The binder covers a patch of helix, loop and strand on an RNA helicase from Pseudomonadota, a surface where charged and polar side chains lie among leucines and a phenylalanine.

Target sequence: MNELDTVVDWMLIRLNQDTCLYQDDVIDYLIKANLEHLTAENAEGNQVLRDKVLAVFKQKTLDDVVWVQRGLYWRFRVLEDEPSRMARW

The binder is a nanobody (VHH), and its starting sequence is: QVQLVESGGGMVQPGGSLRLSCAASGFSVSSSSMSWVRRAPGKGPEWVSTIIGRDGSTYYADSVKGRFTISRDNAKNTLYLQMNSLKPEDTALYYCARGIFLLPGAGGLYHWGQGTQVTVSS

Modelled complex:
């Protein structure tokens, strides 16, 4: 199991446990696990997950999970969600 | 119009086997994770198994590990649960559901079927 699969499995387990998963908590996990190379800096200078982590997470979670932009976290989809992996609130 | 229709339930003696089917319409079973959840008489929902992601990774409750196998057939748009070595405590209404559900409770499941009854008794 490669490091990307290990990180994404951790993300899925944590999301399932807590019903939400904050990006900052994933970044903290990566730093403590000596996997900071899986983070990057966005245009605002904030630390974020690299696209390759996000791509594997998307392949794992498909339509089941949405990214909540204002809170910077993932949660499970509900019936009321638009047919998108992104939600404003 | 999403529909999930379970079938394959019935009465069986302890040690027997059944295969449950869940025919999906209105979405592709490959576009989301799929779960089996059961509800025994007088009890709340109990997670049984989930198949996740594009690669189809499978997860099972400890109570069914080694006895039950979840699978899907993308061409038939159908989810399956093969149940072997059945025990009386497996008696329940078995629901097919869309989404991820790996812990107790009803979290991440957003479409449900009506259920199919499995009864294990001598």

Residues are numbered sequentially along each chain, without an antibody numbering scheme. All structures and changes in binding here are computed, and none is measured. Each mutant carries a replacement in the nanobody and is compared with the template, the best design so far.

## G99S

Gly99 in CDR3 only grazes the target's Asp64. With serine here, predicted affinity is lower, and the template stays. The mutant cannot be placed reliably on the target, so its contacts are unknown. The loop may need glycine's small size or its unusual backbone freedom.

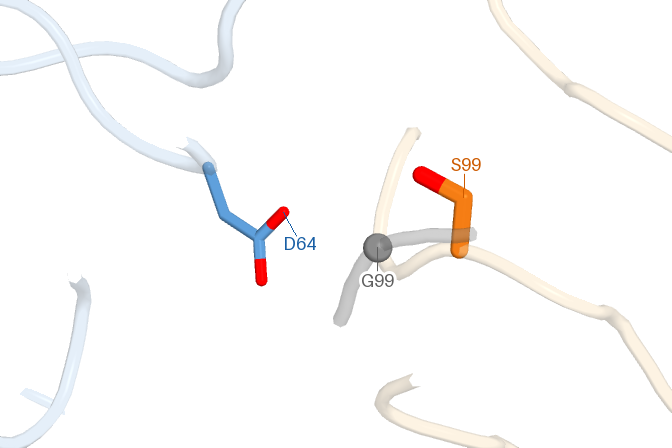
G99S near the target's Asp64, with the old side chain gray, the new one orange and the target blue. Here and below, any dashes link polar atoms that lie close in one sampled model; the text follows the consensus of the predictions, so the two can differ.

## R54T

Arg54 in CDR2 hydrogen-bonds to the target's Gln59, both backbone to backbone and through its side chain. The threonine mutant comes out behind in the prediction, and its pose is uncertain. A short, branched side chain probably cannot match arginine's reach.

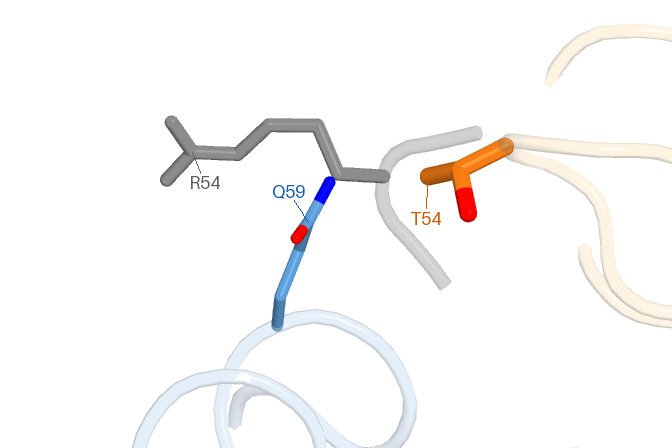
R54T beside the target's Gln59.

## Y110D

Tyr110 in CDR3 hydrogen-bonds to the target's Asp64 and rests against both Asp64 and Arg77. The predicted effect of aspartate is negative. No dependable pose emerges, but the replacement removes a broad ring and would bring a negative charge near Asp64, either of which could be costly.

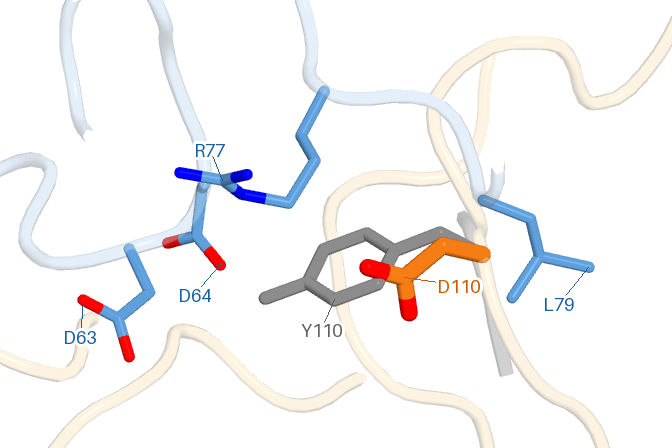
Y110D laid onto the template's pose, with the target's Asp63, Asp64, Arg77 and Leu79.

## A106R

Ala106 in CDR3 has no steady contact with the target. Computed binding goes up with arginine, and this mutant becomes the template.

Arg106 has no steady partner in this structure either. Elsewhere, the binder's Ser31 gains a hydrogen bond to the target's Asp63, while the binder's Leu103 loses its packing against the target's Gln17. These shifts do not clearly explain the gain.

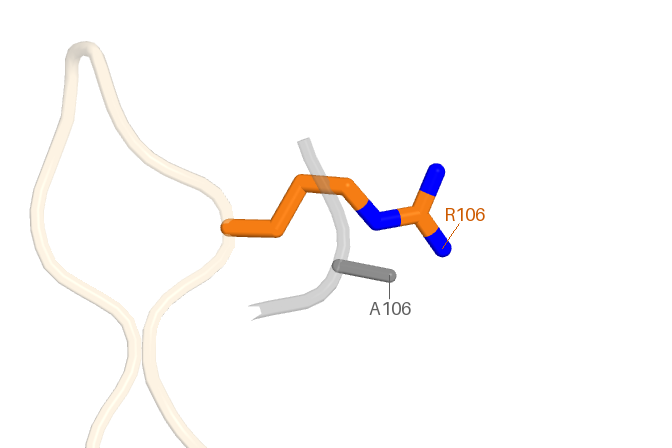
A106R, with no target residue close enough to be drawn.

## S31R

Ser31 in CDR1 holds the target's Asp63 through backbone and side-chain hydrogen bonds. Arginine in its place lowers predicted affinity and leaves the pose unresolved. Although arginine can pair with aspartate, it is probably too long to reproduce serine's close approach.

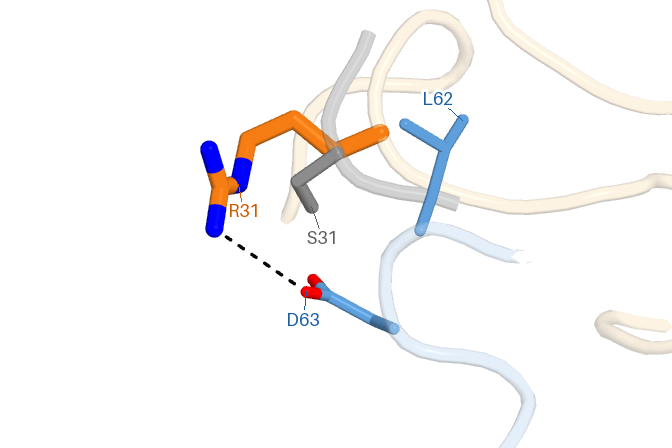
S31R beside the target's Leu62 and Asp63.

## S33G

Ser33 in CDR1 uses both its backbone and its hydroxyl to hydrogen-bond to the target's Asp64. The glycine mutant comes out ahead in the prediction, so S33G joins A106R in the template.

The hydroxyl's bond is gone, but the backbone bond remains. In CDR3, Ile100 now also touches the target's Thr61, and the backbones of Pro104 and Gly107 bond to the target's Asn16. Removing a side chain may let the neighboring loop settle closer, outweighing the lost bond.

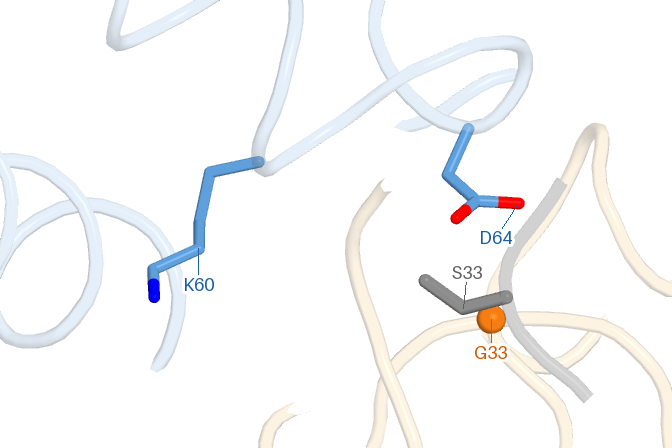
S33G with the target's Lys60 and Asp64.

## S57T

Ser57 in CDR2 hydrogen-bonds to the target's Lys60. With threonine, computed binding is essentially unchanged, and the template keeps serine. Thr57 makes the same bond, although the binder's Ile52 loses contact with Lys60. The hydroxyl common to both residues seems to be what matters.

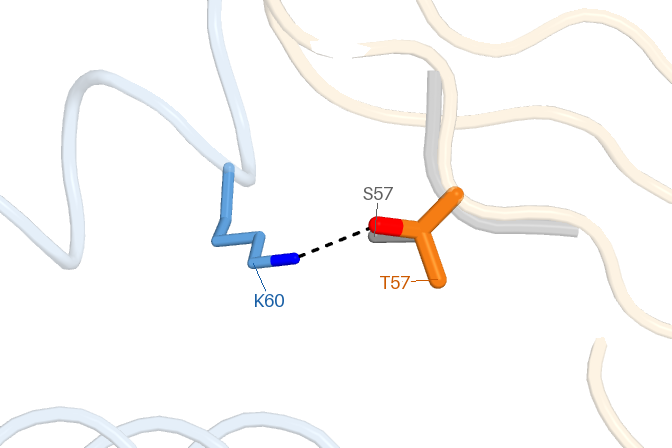
S57T next to the target's Lys60.

## G33R

Gly33 in CDR1 bonds to the target's Asp64 through its backbone. Predicted affinity is far lower with arginine, and no reliable pose is found. The order of glycine, then serine, then arginine suggests that space here matters more than a charge complementary to Asp64.

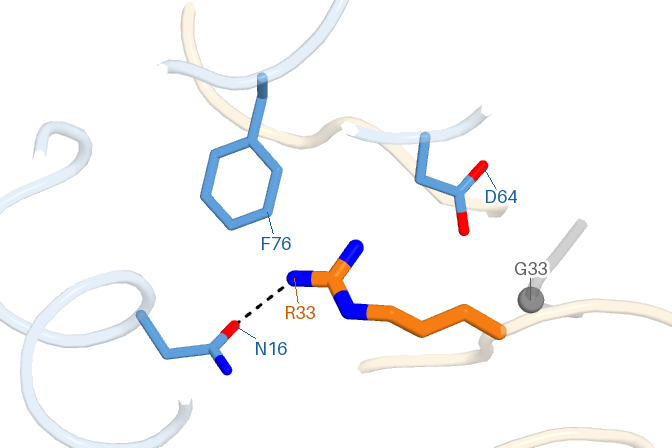
G33R among the target's Asn16, Asp64 and Phe76.

## I52S

Ile52 in CDR2 lies against the target's Lys60. Serine sends computed binding sharply down, with no trustworthy structure to inspect. Lysine has a long hydrocarbon stem that a small polar residue would cover poorly, and isoleucine may also support the shape of CDR2.

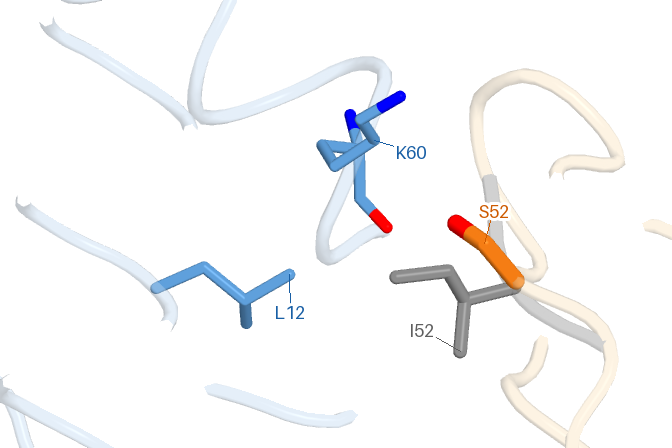
I52S laid onto the template's pose, with the target's Leu12 and Lys60.

## S32N

Ser32 in CDR1 makes only glancing contact with the target's Leu62 and Asp64. The predicted effect of asparagine is strongly negative. The mutant's placement is uncertain, so contacts offer no explanation. Perhaps the larger amide disturbs the backbone on either side, which bonds to the target.

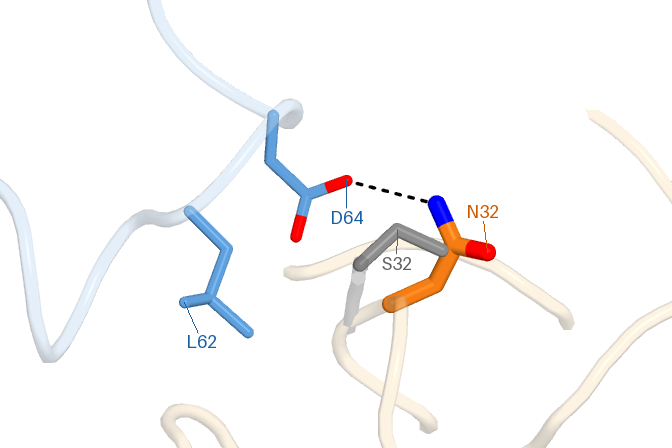
S32N near the target's Leu62 and Asp64.

## I100V

Ile100 in CDR3 nestles among the target's Leu12, Thr61, Asp64 and Phe76. The valine mutant comes out far behind in the prediction and has no settled pose. Valine is also branched and nonpolar but is one carbon smaller, which suggests that this site must be filled precisely.

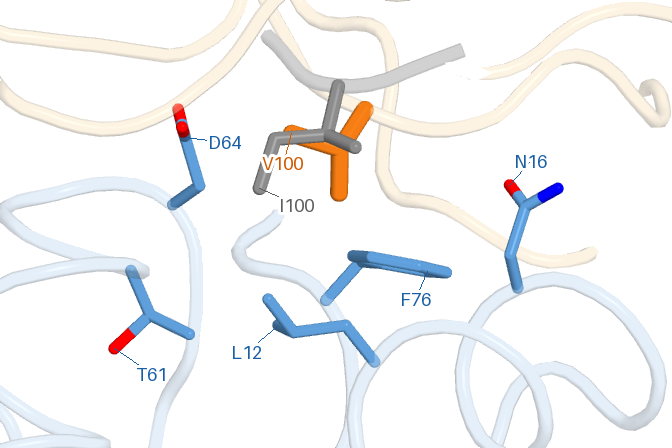
I100V among the target's Leu12, Asn16, Thr61, Asp64 and Phe76.

## I100E

The same Ile100, touching the target's Leu12, Thr61, Asp64 and Phe76, now becomes glutamate. Computed binding drops steeply. The new contacts cannot be assigned, but a carboxylate would probably give up water to sit among nonpolar groups and face repulsion from Asp64.

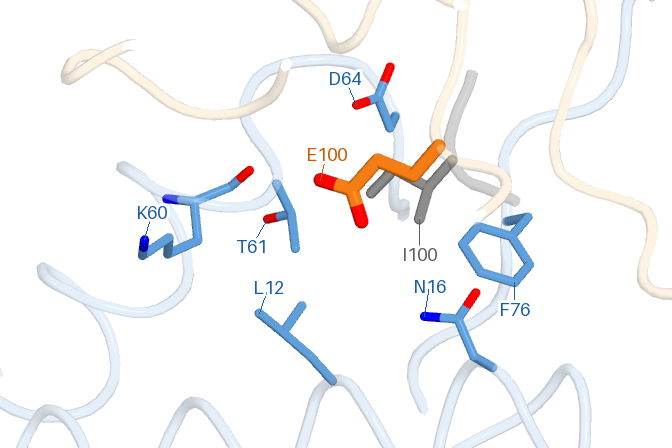
I100E with target residues including Leu12, Lys60, Asp64 and Phe76.

## G105L

Gly105 in CDR3 brushes the target's Asn16 and Gln17. Leucine gives a lower predicted affinity and is not kept.

Leu105 finds no steady partner, and the backbone hydrogen bonds that the template's Pro104, Arg106 and Gly107 make to Asn16 disappear. Glycine likely permits a turn that points its neighbors toward the target.

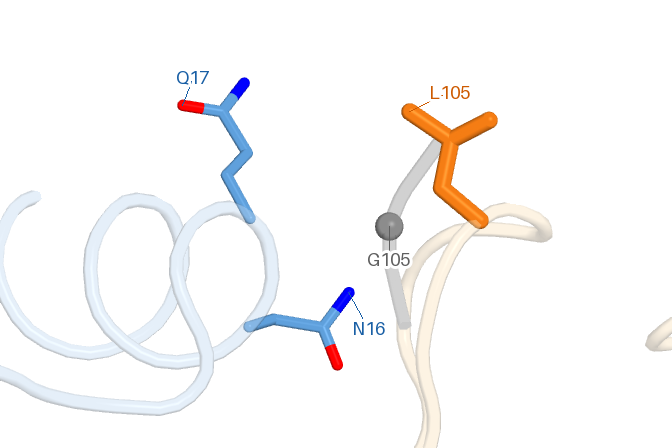
G105L near the target's Asn16 and Gln17.

## L103G

Leu103 in CDR3 is only in light contact with the target's Asn16. With glycine, predicted affinity is far higher, and L103G enters the template alongside S33G and A106R.

Gly103 still just skims Asn16. The binder's Gly107 loses a hydrogen bond to that residue, and its Ile52 loses contact with the target's Lys60, so the contacts do not account for the gain. Glycine may relieve strain in the loop or remove a poorly buried hydrophobic group.

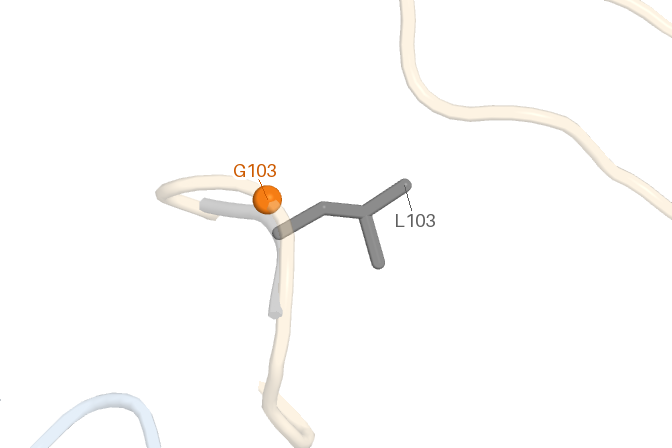
L103G, with no target residue within drawing range.

## G105Y

In the new template, Gly105 still lightly touches the target's Asn16 and Gln17. Tyrosine has a large negative predicted effect.

Tyr105 makes only marginal contact, with the target's Asp64. The binder's Pro104 and Arg106 lose their backbone bonds to Asn16, and Arg106 no longer rests on the target's Thr19. As with leucine, a bulky side chain appears to disrupt the turn.

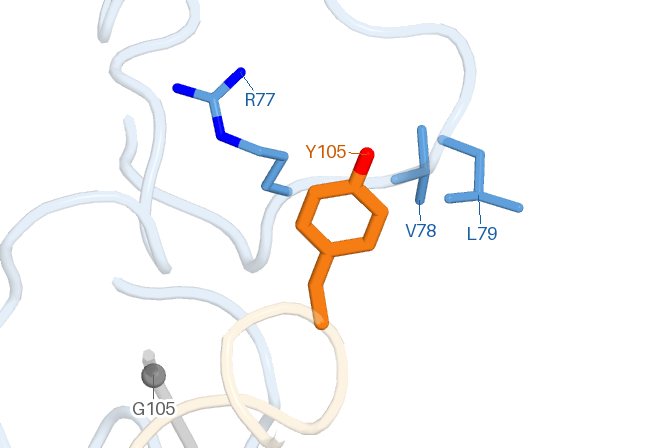
G105Y with the template laid onto the new pose, near the target's Arg77, Val78 and Leu79.

## I100Y

Ile100 in CDR3 now sits against the target's Thr61, Asp64 and Phe76. The tyrosine mutant falls far behind in the prediction, without a well-defined pose. Its ring is probably too large for a site that also disfavors the smaller valine and the charged glutamate.

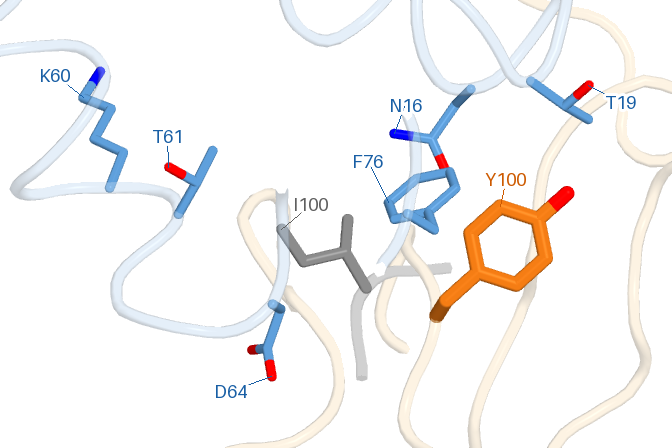
I100Y with target residues including Asn16, Thr61, Asp64 and Phe76.

## What the target wants

The best design of the series carries S33G, L103G and A106R. Its predicted affinity is far higher than that of the start, and its interface is modelled with confidence.

Final sequence: QVQLVESGGGMVQPGGSLRLSCAASGFSVSSSGMSWVRRAPGKGPEWVSTIIGRDGSTYYADSVKGRFTISRDNAKNTLYLQMNSLKPEDTALYYCARGIFLGPGRGGLYHWGQGTQVTVSS

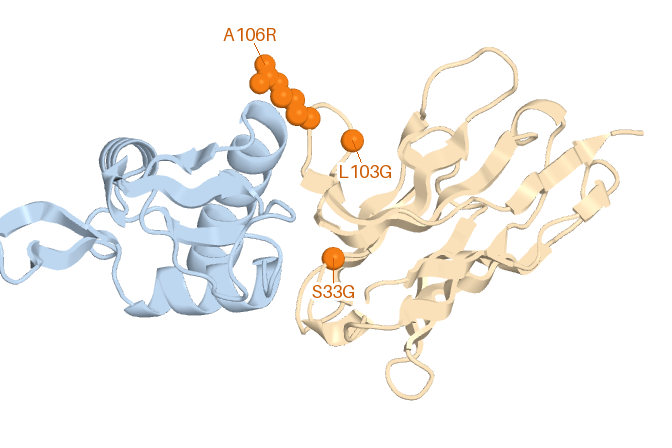
The final complex, with the target pale blue, the binder pale orange and side chains that differ from the start as orange spheres.

The predictions favor a close nonpolar fit surrounded by polar contacts. The binder's Ile100 supplies that fit against the target's Thr61, Asp64 and Phe76, and its Leu102 covers the target's Leu12 and Asn16. The target's Asp63 takes hydrogen bonds from the binder's small Ser31 and a salt bridge from its Arg98. The binder's aromatic Tyr110 meets the target's Asp64 and Arg77, while its His111 lies against the target's Leu79.

In CDR2, the Gly53 backbone, the Asp55 charge and a hydroxyl at position 57 engage the target's Lys60, and the Arg54 backbone bonds to the target's Gln59. Isoleucine is favored over serine at binder position 52, and arginine over threonine at 54.

The predictions also favor glycine at binder positions 33, 103 and 105, plausibly because it gives the backbone room to approach the target's Asp64 and Asn16. They disfavor the larger side chains tried at binder positions 31 to 33, 99 and 105, acidic residues at 100 or 110, and even a small trimming of Ile100.